The target was a response regulator from Bacteroidota, and the sequence shown may be only one domain of it.

Target sequence: MNYKRVLVIDDAKIDRYMAEKIMKKYDFTDTVVMVESAMDGLELLEACLENPGSLPELIFLDINMPQMSGFDFLDEYARFPEHIKKKCIIIMLSSSIHPEDKYRAMESPYVYKFLSKPLNADKLQEVSQII

Starting binder sequence: SARREQERKDRLLARIMRLYRPFLARRDPGRERRARAGRRNGESPHAAATRPSPAERAGQERLVRMLAQV

Predicted starting complex, target first:
């Protein structure tokens, strides 16, 4: 297993559960935490401020979510303390095929990689090599 | 046996994946078109793109029910 705790931020139930089942199949992480909105993701990270050991090592972030998009999440994430932002690796995980979404995501200093859905063994291997 | 049960779950997940891939392809273009056409006041274009059609919702529900067995 490569990671201890991974956070999935995605409003689509099937997308969250597919990601979890694939990660479990390949022993990618000990724990998968799933939230259904960008706001819930921000709240989870805020709750970890006093205990950085509880932070997810990796965040899979969807773009197209109601009310607050993945890009809106990144704007709010930028306001977090640096010691938090240094501990979390953000991977955009999206069904979008538009090059402008990839370009915009990769302009963020917090996004390590842009991956298309679905996850698979090869994509998980690419992310495992970060550490 | 635990081995037979795991093999069953693996086969079911493979079958779900075969249904999920085309579902993603259909959903992505439709969500984008709706975002451009039906954006609500004050809503970001990407937030608007998340509204699934009835057919997309039904397909998603079927896949979730199948995935619960994995």
């Amino acid at each position: 297993m490569n990671y201890k705790r991974v956070l999935v931020i995605d409003d689509a139930k099937i997308d969250r559960y597919m990601a979890e089942k694939i990660m479990k199949k390949y022993d990618f992480t000990d724990t998968v935490v799933m939230v259904e909105s960008a706001m819930d993701g921000l709240e989870l990270l805020e709750a970890c401020l006093e205990n950085p050991g509880s932070l997810p090592e990796l965040i899979f972030l969807d773009i197209n979510m109601p009310q607050m998009s993945g890009f809106d999440f990144l704007d709010e994430y930028a306001r977090f303390p640096e010691h938090i932002k240094k501990k979390c690796i953000i991977i955009m995980l999206s069904s979008s095929i538009h090059p402008e979404d990839k370009y915009r995501a990769m302009e963020s200093p917090y996004v390590y990689k842009f991956l298309s859905k679905p996850l698979n063994a090869d994509k998980l291997q690419e992310v495992s090599q970060i550490i | 046996s635990a081995r037979r049960e795991q093999e069953r779950k693996d086969r079911l997940l493979a079958r779900i994946m075969r249904l999920y891939r085309p579902f993603l392809a259909r959903r992505d273009p439709g969500r984008e078109r709706r975002a451009r056409a039906g954006r609500r006041n004050g809503e970001s274009p990407h937030a608007a793109a998340t509204r699934p059609s009835p057919a997309e919702r039904a397909g998603q529900e079927r896949l979730v029910r199948m995935l619960a067995q994995v």

Both the structures and the rankings reported here were computed; no binding was measured.

## Candidate 1: I16→R

The single mutation I16→R, on the binder's first helix, ranked far worse than the parent sequence, which was therefore retained. I16 had made only marginal contact with the target's M18. With arginine there, the model no longer settled on a confident placement of the binder, so no new contacts can be described. A likely reason is that a long, charged side chain was poorly suited to a place beside apolar M18.

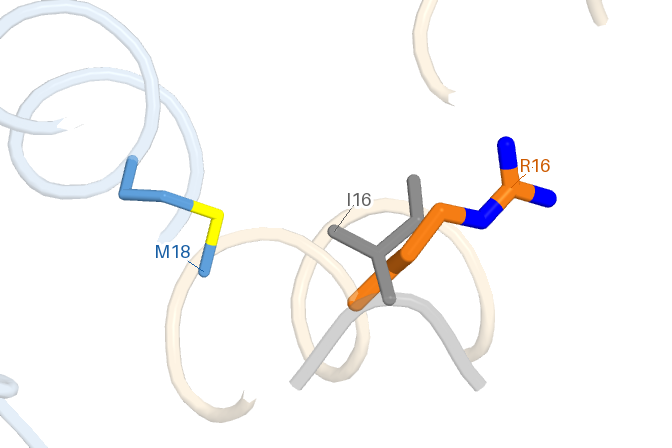
Close-up of I16→R near the target's M18, with the old side chain in gray, the new one in orange and the target in blue. Each close-up shows one of several predicted models, with close polar atoms joined by dashes; the text follows the consensus of the predictions, so the two can differ.

## Candidate 2: L13→Q

For L13→Q, also on helix 1, the predicted effect was strongly negative, and the parent sequence stayed in place. L13 had rested against the target's M18, whereas Q13 only grazed it. Two neighbors suffered as well: binder D10 lost its salt bridge with the target's K25, and binder M17 lost contact with I22. The polar amide was probably a weaker partner for M18 than leucine's apolar side chain.

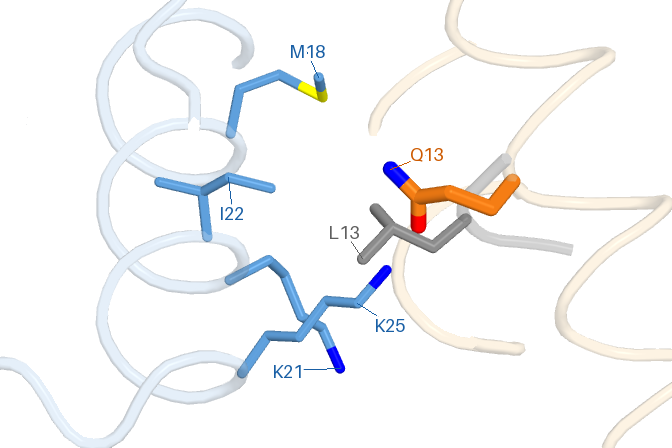
Close-up of L13→Q with the target's M18, K21, I22 and K25.

## Candidate 3: R31→Y

Replacing R31, toward the end of helix 1, with tyrosine gave a large predicted loss, and the mutation was not kept. R31 had no steady contact with the target in the parent sequence, and the variant yielded no placement that could be trusted. The contacts therefore do not explain the result. The mutation did remove a positive charge, which may have mattered, but that remains a tentative reading.

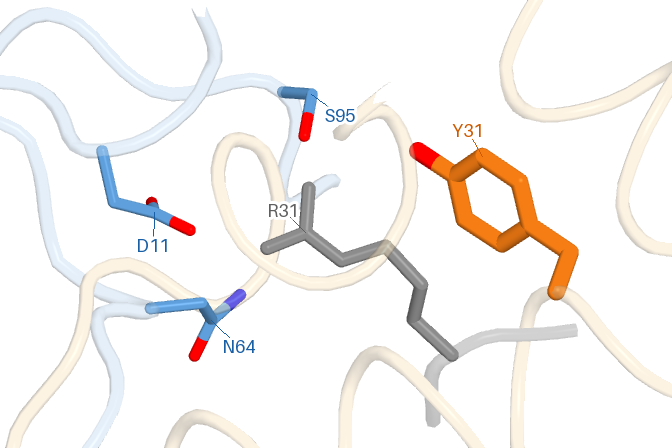
Close-up of R31→Y with the target's D11, N64 and S95.

## Candidate 4: E32→S and S44→N

This pair of mutations ranked about level with the parent sequence and was not carried forward. On helix 1, E32 had lain against the target's H98, and S32 gave that contact up. In the loop that follows, S44 had only brushed the target's S69 and D72, while N44 formed hydrogen bonds to both. The backbones of binder H46 and A47 also gained hydrogen bonds, to the backbones of M65 and Q67, but M17 lost I22 and V70 lost K21. Gains and losses may have roughly offset each other; the separate effects are unknown.

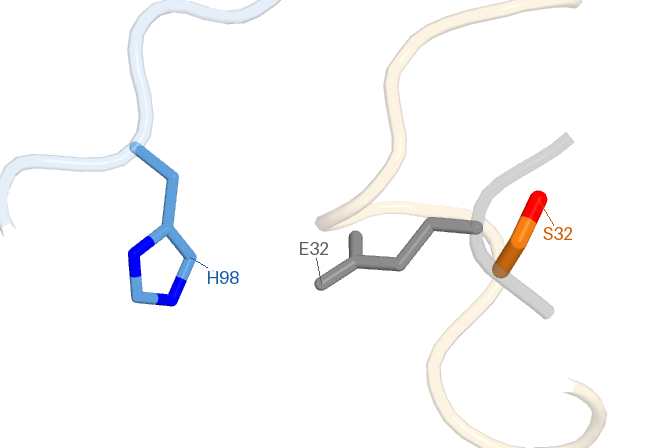
Close-up of E32→S with the target's H98.

## Candidate 5: L24→E and H46→V

Together, L24→E on helix 1 and H46→V on helix 2 were predicted to reduce affinity, and the parent sequence was kept. L24 had covered the target's K117 and P118, but E24 only skimmed S95. H46 had touched I63, N64 and F71 and hydrogen-bonded to D101; V46 had no steady contact. The whole pose shifted, binder R27 lost its salt bridge with D15, and T50 moved off M65 and P66. Valine could not replace histidine's polar interaction, and glutamate lacked leucine's apolar surface, but the two effects cannot be separated.

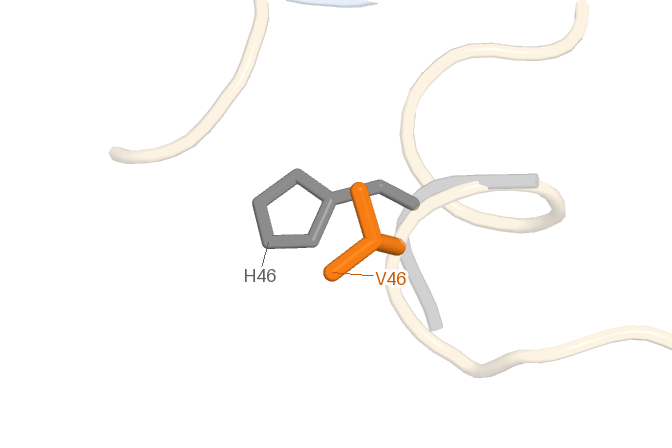
Close-up of H46→V, with the old binder laid onto the new pose and no target residue near enough to be drawn.

## Candidate 6: Q60→S

Q60→S, on the binder's third helix, ranked better and became part of the new parent sequence. This came despite an apparent cost: the Q60 side chain had hydrogen-bonded to the backbone of the target's K13 and I14, and S60 kept only its contact with I14. Elsewhere, binder L13 reached K25, F23 reached I14, and D28 hydrogen-bonded to S95, while L24 left P118. The smaller side chain may have allowed the surrounding interface to settle more favorably.

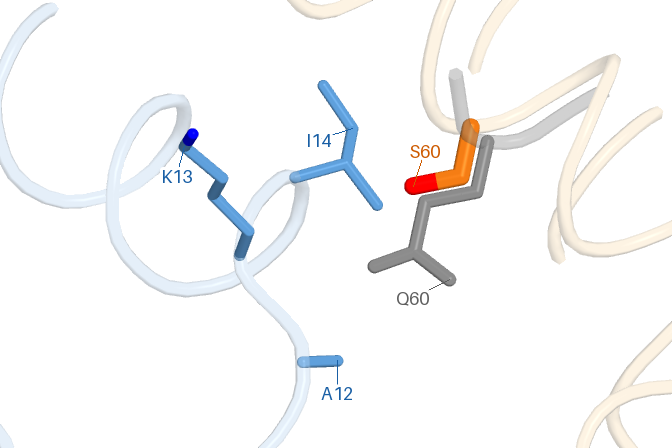
Close-up of Q60→S with the target's A12, K13 and I14.

## Candidate 7: P29→R and A47→R

The double mutation P29→R (helix 1) and A47→R (helix 2) brought a predicted gain, and both changes were carried forward. Neither new arginine held a steady contact with the target. P29 had none to begin with, and A47 had only grazed P66 and Q67. Binder L24 gained S95, and the H46 side chain hydrogen-bonded to the backbone of M65, but L13 lost K25 and S60 lost I14. Arginine suits a helix better than proline does, which may have helped at position 29, though the pair leaves the credit unassigned.

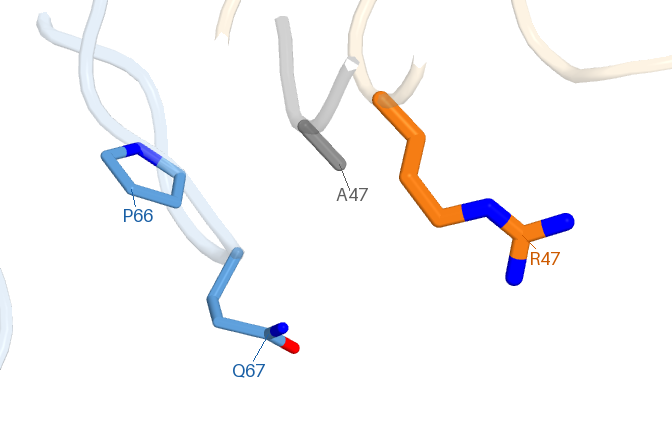
Close-up of A47→R with the target's P66 and Q67.

## Candidate 8: R27→Y

With R27→Y on helix 1, the candidate ranked worse, leaving the parent sequence unchanged. R27 had formed a salt bridge with the target's D15, although it also sat close to the like-charged K117. Y27 made no steady contact. R31 gained N64, but F23 lost I14, L24 lost S95 and T50 lost N64. Tyrosine carries no positive charge to pair with D15, which probably outweighed any relief from the nearby lysine.

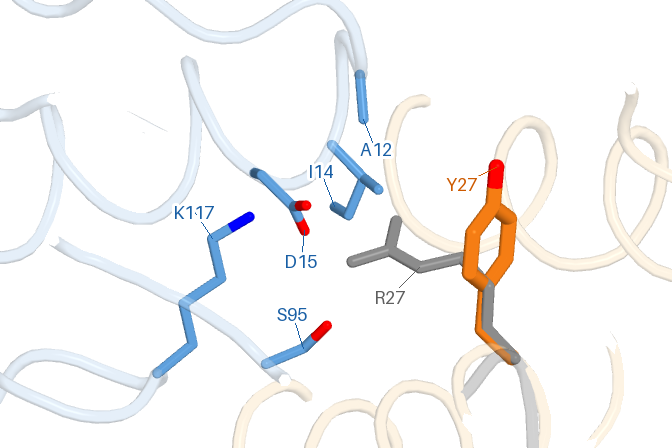
Close-up of R27→Y with the target's A12, I14, D15, S95 and K117.

## Candidate 9: R21→Q

The effect of R21→Q, again on helix 1, was predicted to be close to neutral, and the mutation was not adopted. Both arginine and glutamine lay against the target's P118, and the only other listed change was new contact between binder L13 and K25. The positive charge at position 21 therefore seemed to add little, plausibly because its partner, a proline, is uncharged.

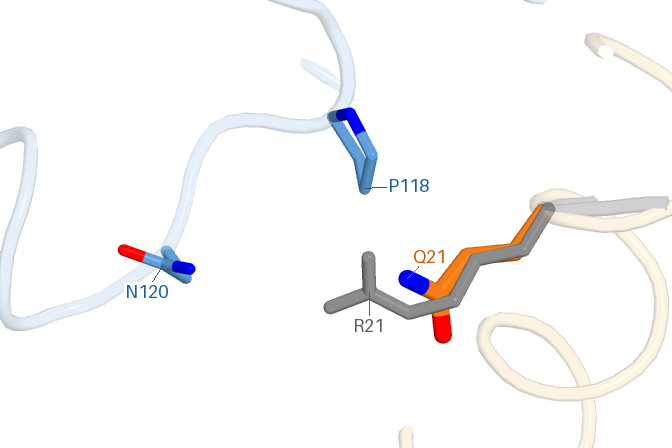
Close-up of R21→Q with the target's P118 and N120.

## Candidate 10: P22→G

P22→G, one position along the same helix, was likewise ranked about equal to the parent sequence, which was retained. Neither residue had a steady target contact. L13 gained K25 and S60 gained I14, while E32 lost its contact with H98. Proline and glycine are both poor helix formers, so exchanging one for the other may have offered little advantage.

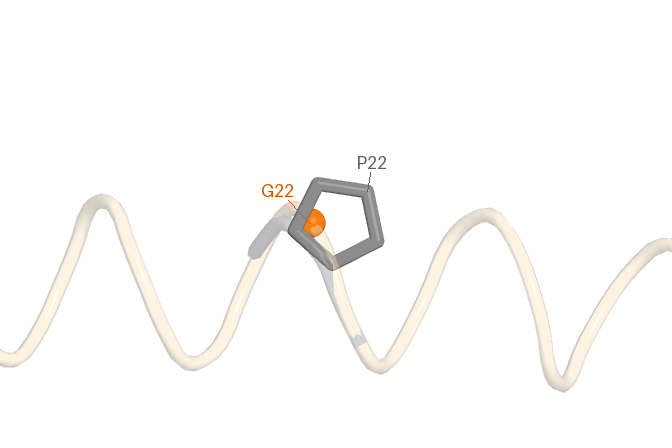
Close-up of P22→G, with no target residue near enough to be drawn.

## Candidate 11: L24→H

Swapping L24 on helix 1 for histidine was expected to reduce affinity, and the parent sequence stood. H24 still touched the same target residues, S95 and K117, so the loss did not come from missing contacts at position 24 itself. Nearby, however, Y20 lost its packing against D15 and F23 lost I14. Histidine's greater polarity may have made it a poorer substitute for leucine.

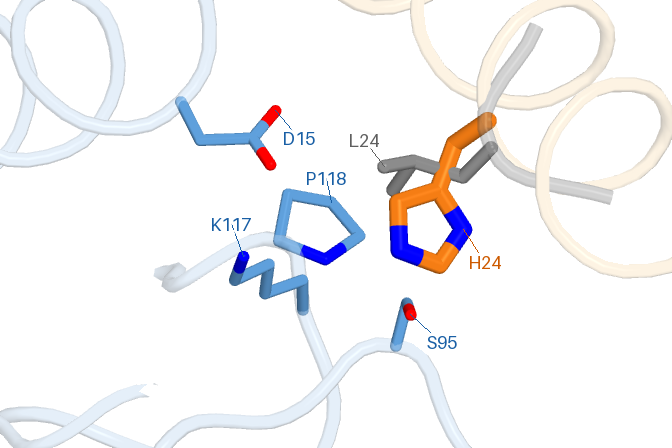
Close-up of L24→H with the target's D15, S95, K117 and P118.

## Candidate 12: M17→P and D28→L

This helix 1 pair, M17→P with D28→L, produced a severe predicted loss, and neither mutation was kept. M17 had covered the target's M18, I22 and P118, while D28 had touched S95 and hydrogen-bonded to it. The variant gave no reliable placement. Proline tends to disrupt helices, a plausible cause of trouble at position 17, but D28→L also removed a polar partner for S95, and the two were never tested apart.

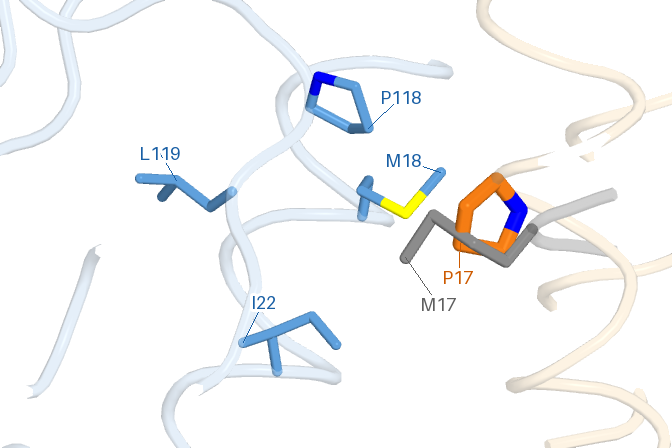
Close-up of M17→P with the target's M18, I22, P118 and L119.

## Candidate 13: G38→A

G38→A, near the end of helix 1, ranked better than the parent sequence and was carried forward. Position 38 had no steady contact with the target before or after the change, and the one listed difference was a loss, as L24 moved off S95. The contacts thus do not account for the improvement. Alanine favors helices more than glycine does, so a steadier binder helix is one possible explanation.

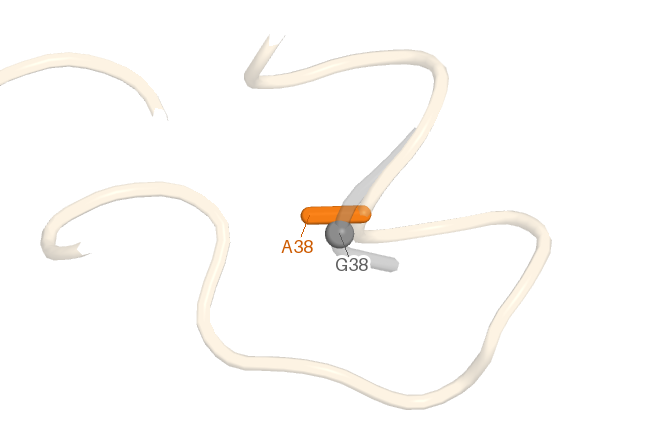
Close-up of G38→A, with no target residue near enough to be drawn.

## Candidate 14: E32→N

Changing E32 to asparagine left the predicted ranking essentially where it was, and the parent sequence was kept. E32 had both hydrogen-bonded to the target's H98 and lain against it; N32 preserved the hydrogen bond but not the broader contact. A negative charge did not appear essential here, since a neutral polar side chain served about as well.

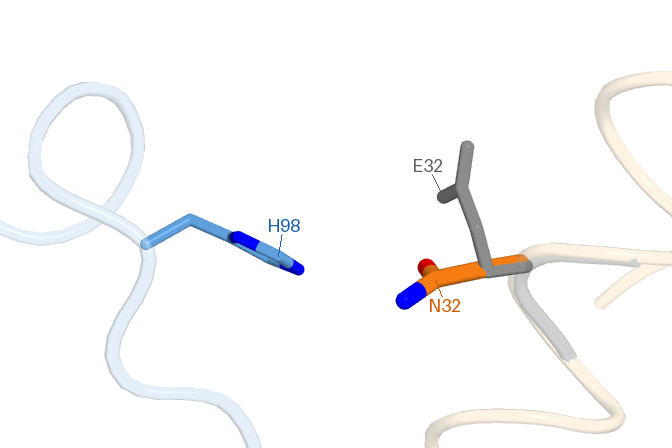
Close-up of E32→N with the target's H98.

## Candidate 15: Y20→N and V64→L

Y20→N on helix 1, combined with V64→L on helix 3, ranked far worse, and the parent sequence remained. Y20 had contacted the target's I14, D15, M18 and P118 and hydrogen-bonded to D15; N20 held none of these steadily. L64, by contrast, kept V64's contacts with K13, I14 and Y17. The pose shifted, and D10 lost its salt bridge with K25. Asparagine's small side chain could not replace the tyrosine ring, which makes position 20 the likelier source of the loss, though the pair does not prove it.

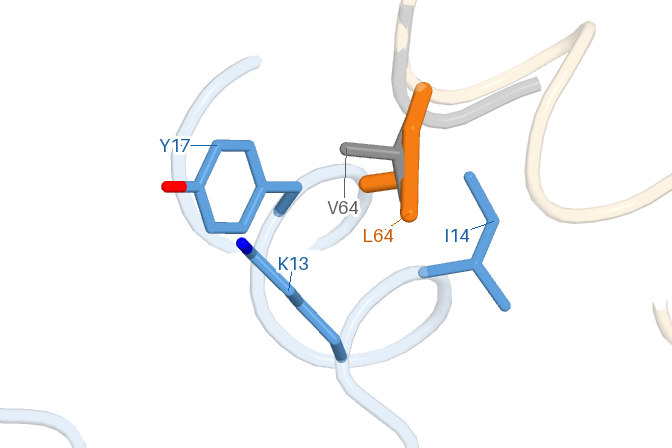
Close-up of V64→L with the target's K13, I14 and Y17.

## Candidate 16: R31→D

For R31→D the predicted effect was negative, and arginine was retained. R31 had slight contact with the target's N64 and S95, and D31 kept only the former. L24 gained P118, and H46 exchanged its side-chain hydrogen bond to the M65 backbone for one between backbones. Such modest changes explain little. As with tyrosine earlier, the arginine's positive charge was lost, which may be the common thread.

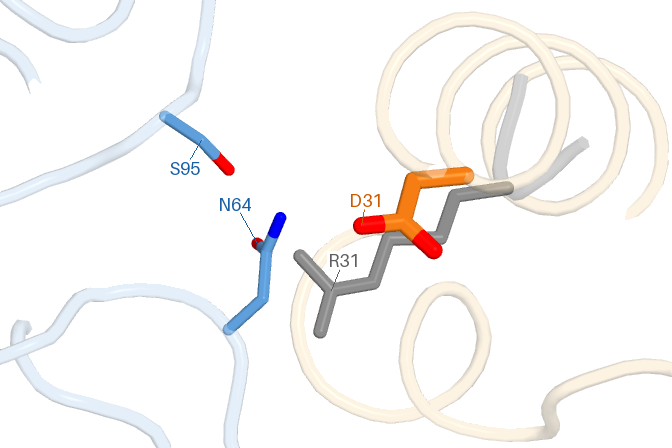
Close-up of R31→D with the target's N64 and S95.

## Candidate 17: S60→A

S60→A, on helix 3, was rated on a par with the parent sequence and was not carried forward. S60 had only skimmed the target's I14, and A60 made somewhat firmer contact. The serine hydroxyl thus seemed dispensable, in keeping with the idea that small size was what mattered at this position.

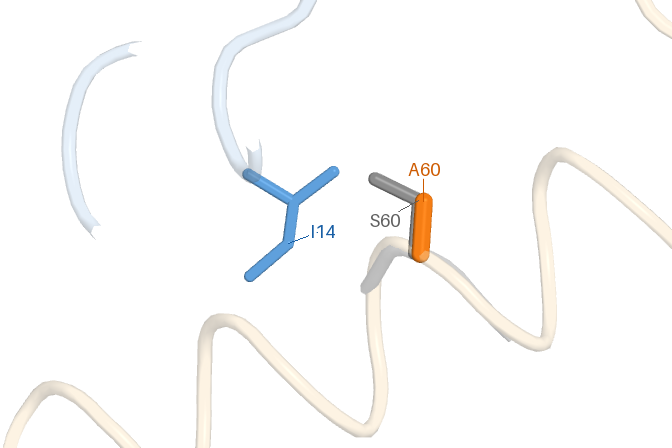
Close-up of S60→A with the target's I14.

## Candidate 18: L24→A and V64→M

The combination of L24→A and V64→M ranked worse, so the parent sequence was left as it was. L24 had lain against the target's K117, whereas A24 only brushed S95. M64 kept the contacts with K13, I14 and Y17. Y20 gained K117 but lost I14, and M17 lost M18. Alanine offers less apolar surface than leucine, a probable contributor, although V64→M was not tested alone.

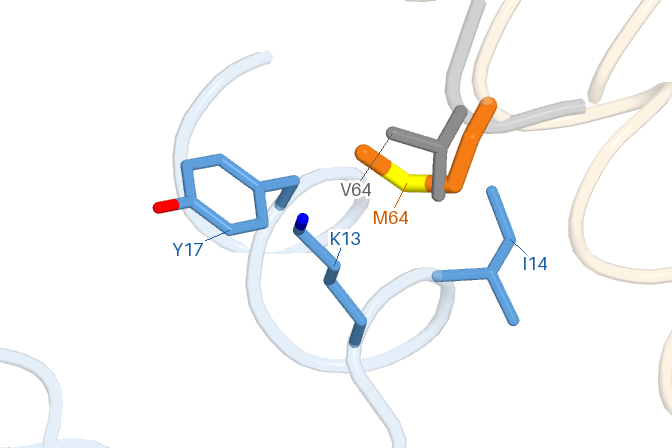
Close-up of V64→M with the target's K13, I14 and Y17.

## Final design

The best design overall was the G38→A candidate, which carried Q60→S, P29→R, A47→R and G38→A. It was predicted to rank far better than the starting sequence, with a confidently modelled interface.

Final binder sequence: SARREQERKDRLLARIMRLYRPFLARRDRGRERRARAARRNGESPHRAATRPSPAERAGSERLVRMLAQV

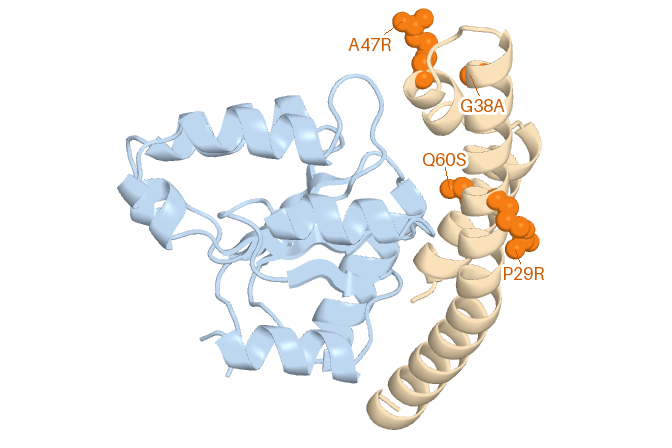
The whole final complex, with the target in pale blue, the binder in pale orange and the side chains that differ from the start as orange spheres.

## What this target wants from a binder

The predictions favored a first helix with an apolar face against the target's M18, I22 and P118. L13 and I16 should stay apolar, since a polar or charged replacement at either was severely penalized. L24 should remain a sizeable apolar residue: histidine alone ranked worse, and glutamate and alanine did so in pairs. M17 and Y20 appeared important for their broad contacts, but each was tested only alongside another mutation.

Charge mattered at specific points. R27 should keep its positive charge opposite the target's D15. D10, never mutated, paired with K25, and that salt bridge was missing in two of the candidates that ranked far worse. R31 is also best left as arginine, although its contacts do not show why.

On the third helix, position 60 favored a small side chain, with serine and alanine about equal. V64 kept its contacts as leucine or methionine, but only in losing pairs, so its tolerance is unsettled. Positions 21, 22 and 32 looked permissive toward the single changes tried. Away from direct contact, alanine at 38 was favored, as were the arginines at 29 and 47 as a pair. The changes to avoid are polar or charged groups on the apolar face, loss of the charge facing D15, and, more tentatively, proline at position 17.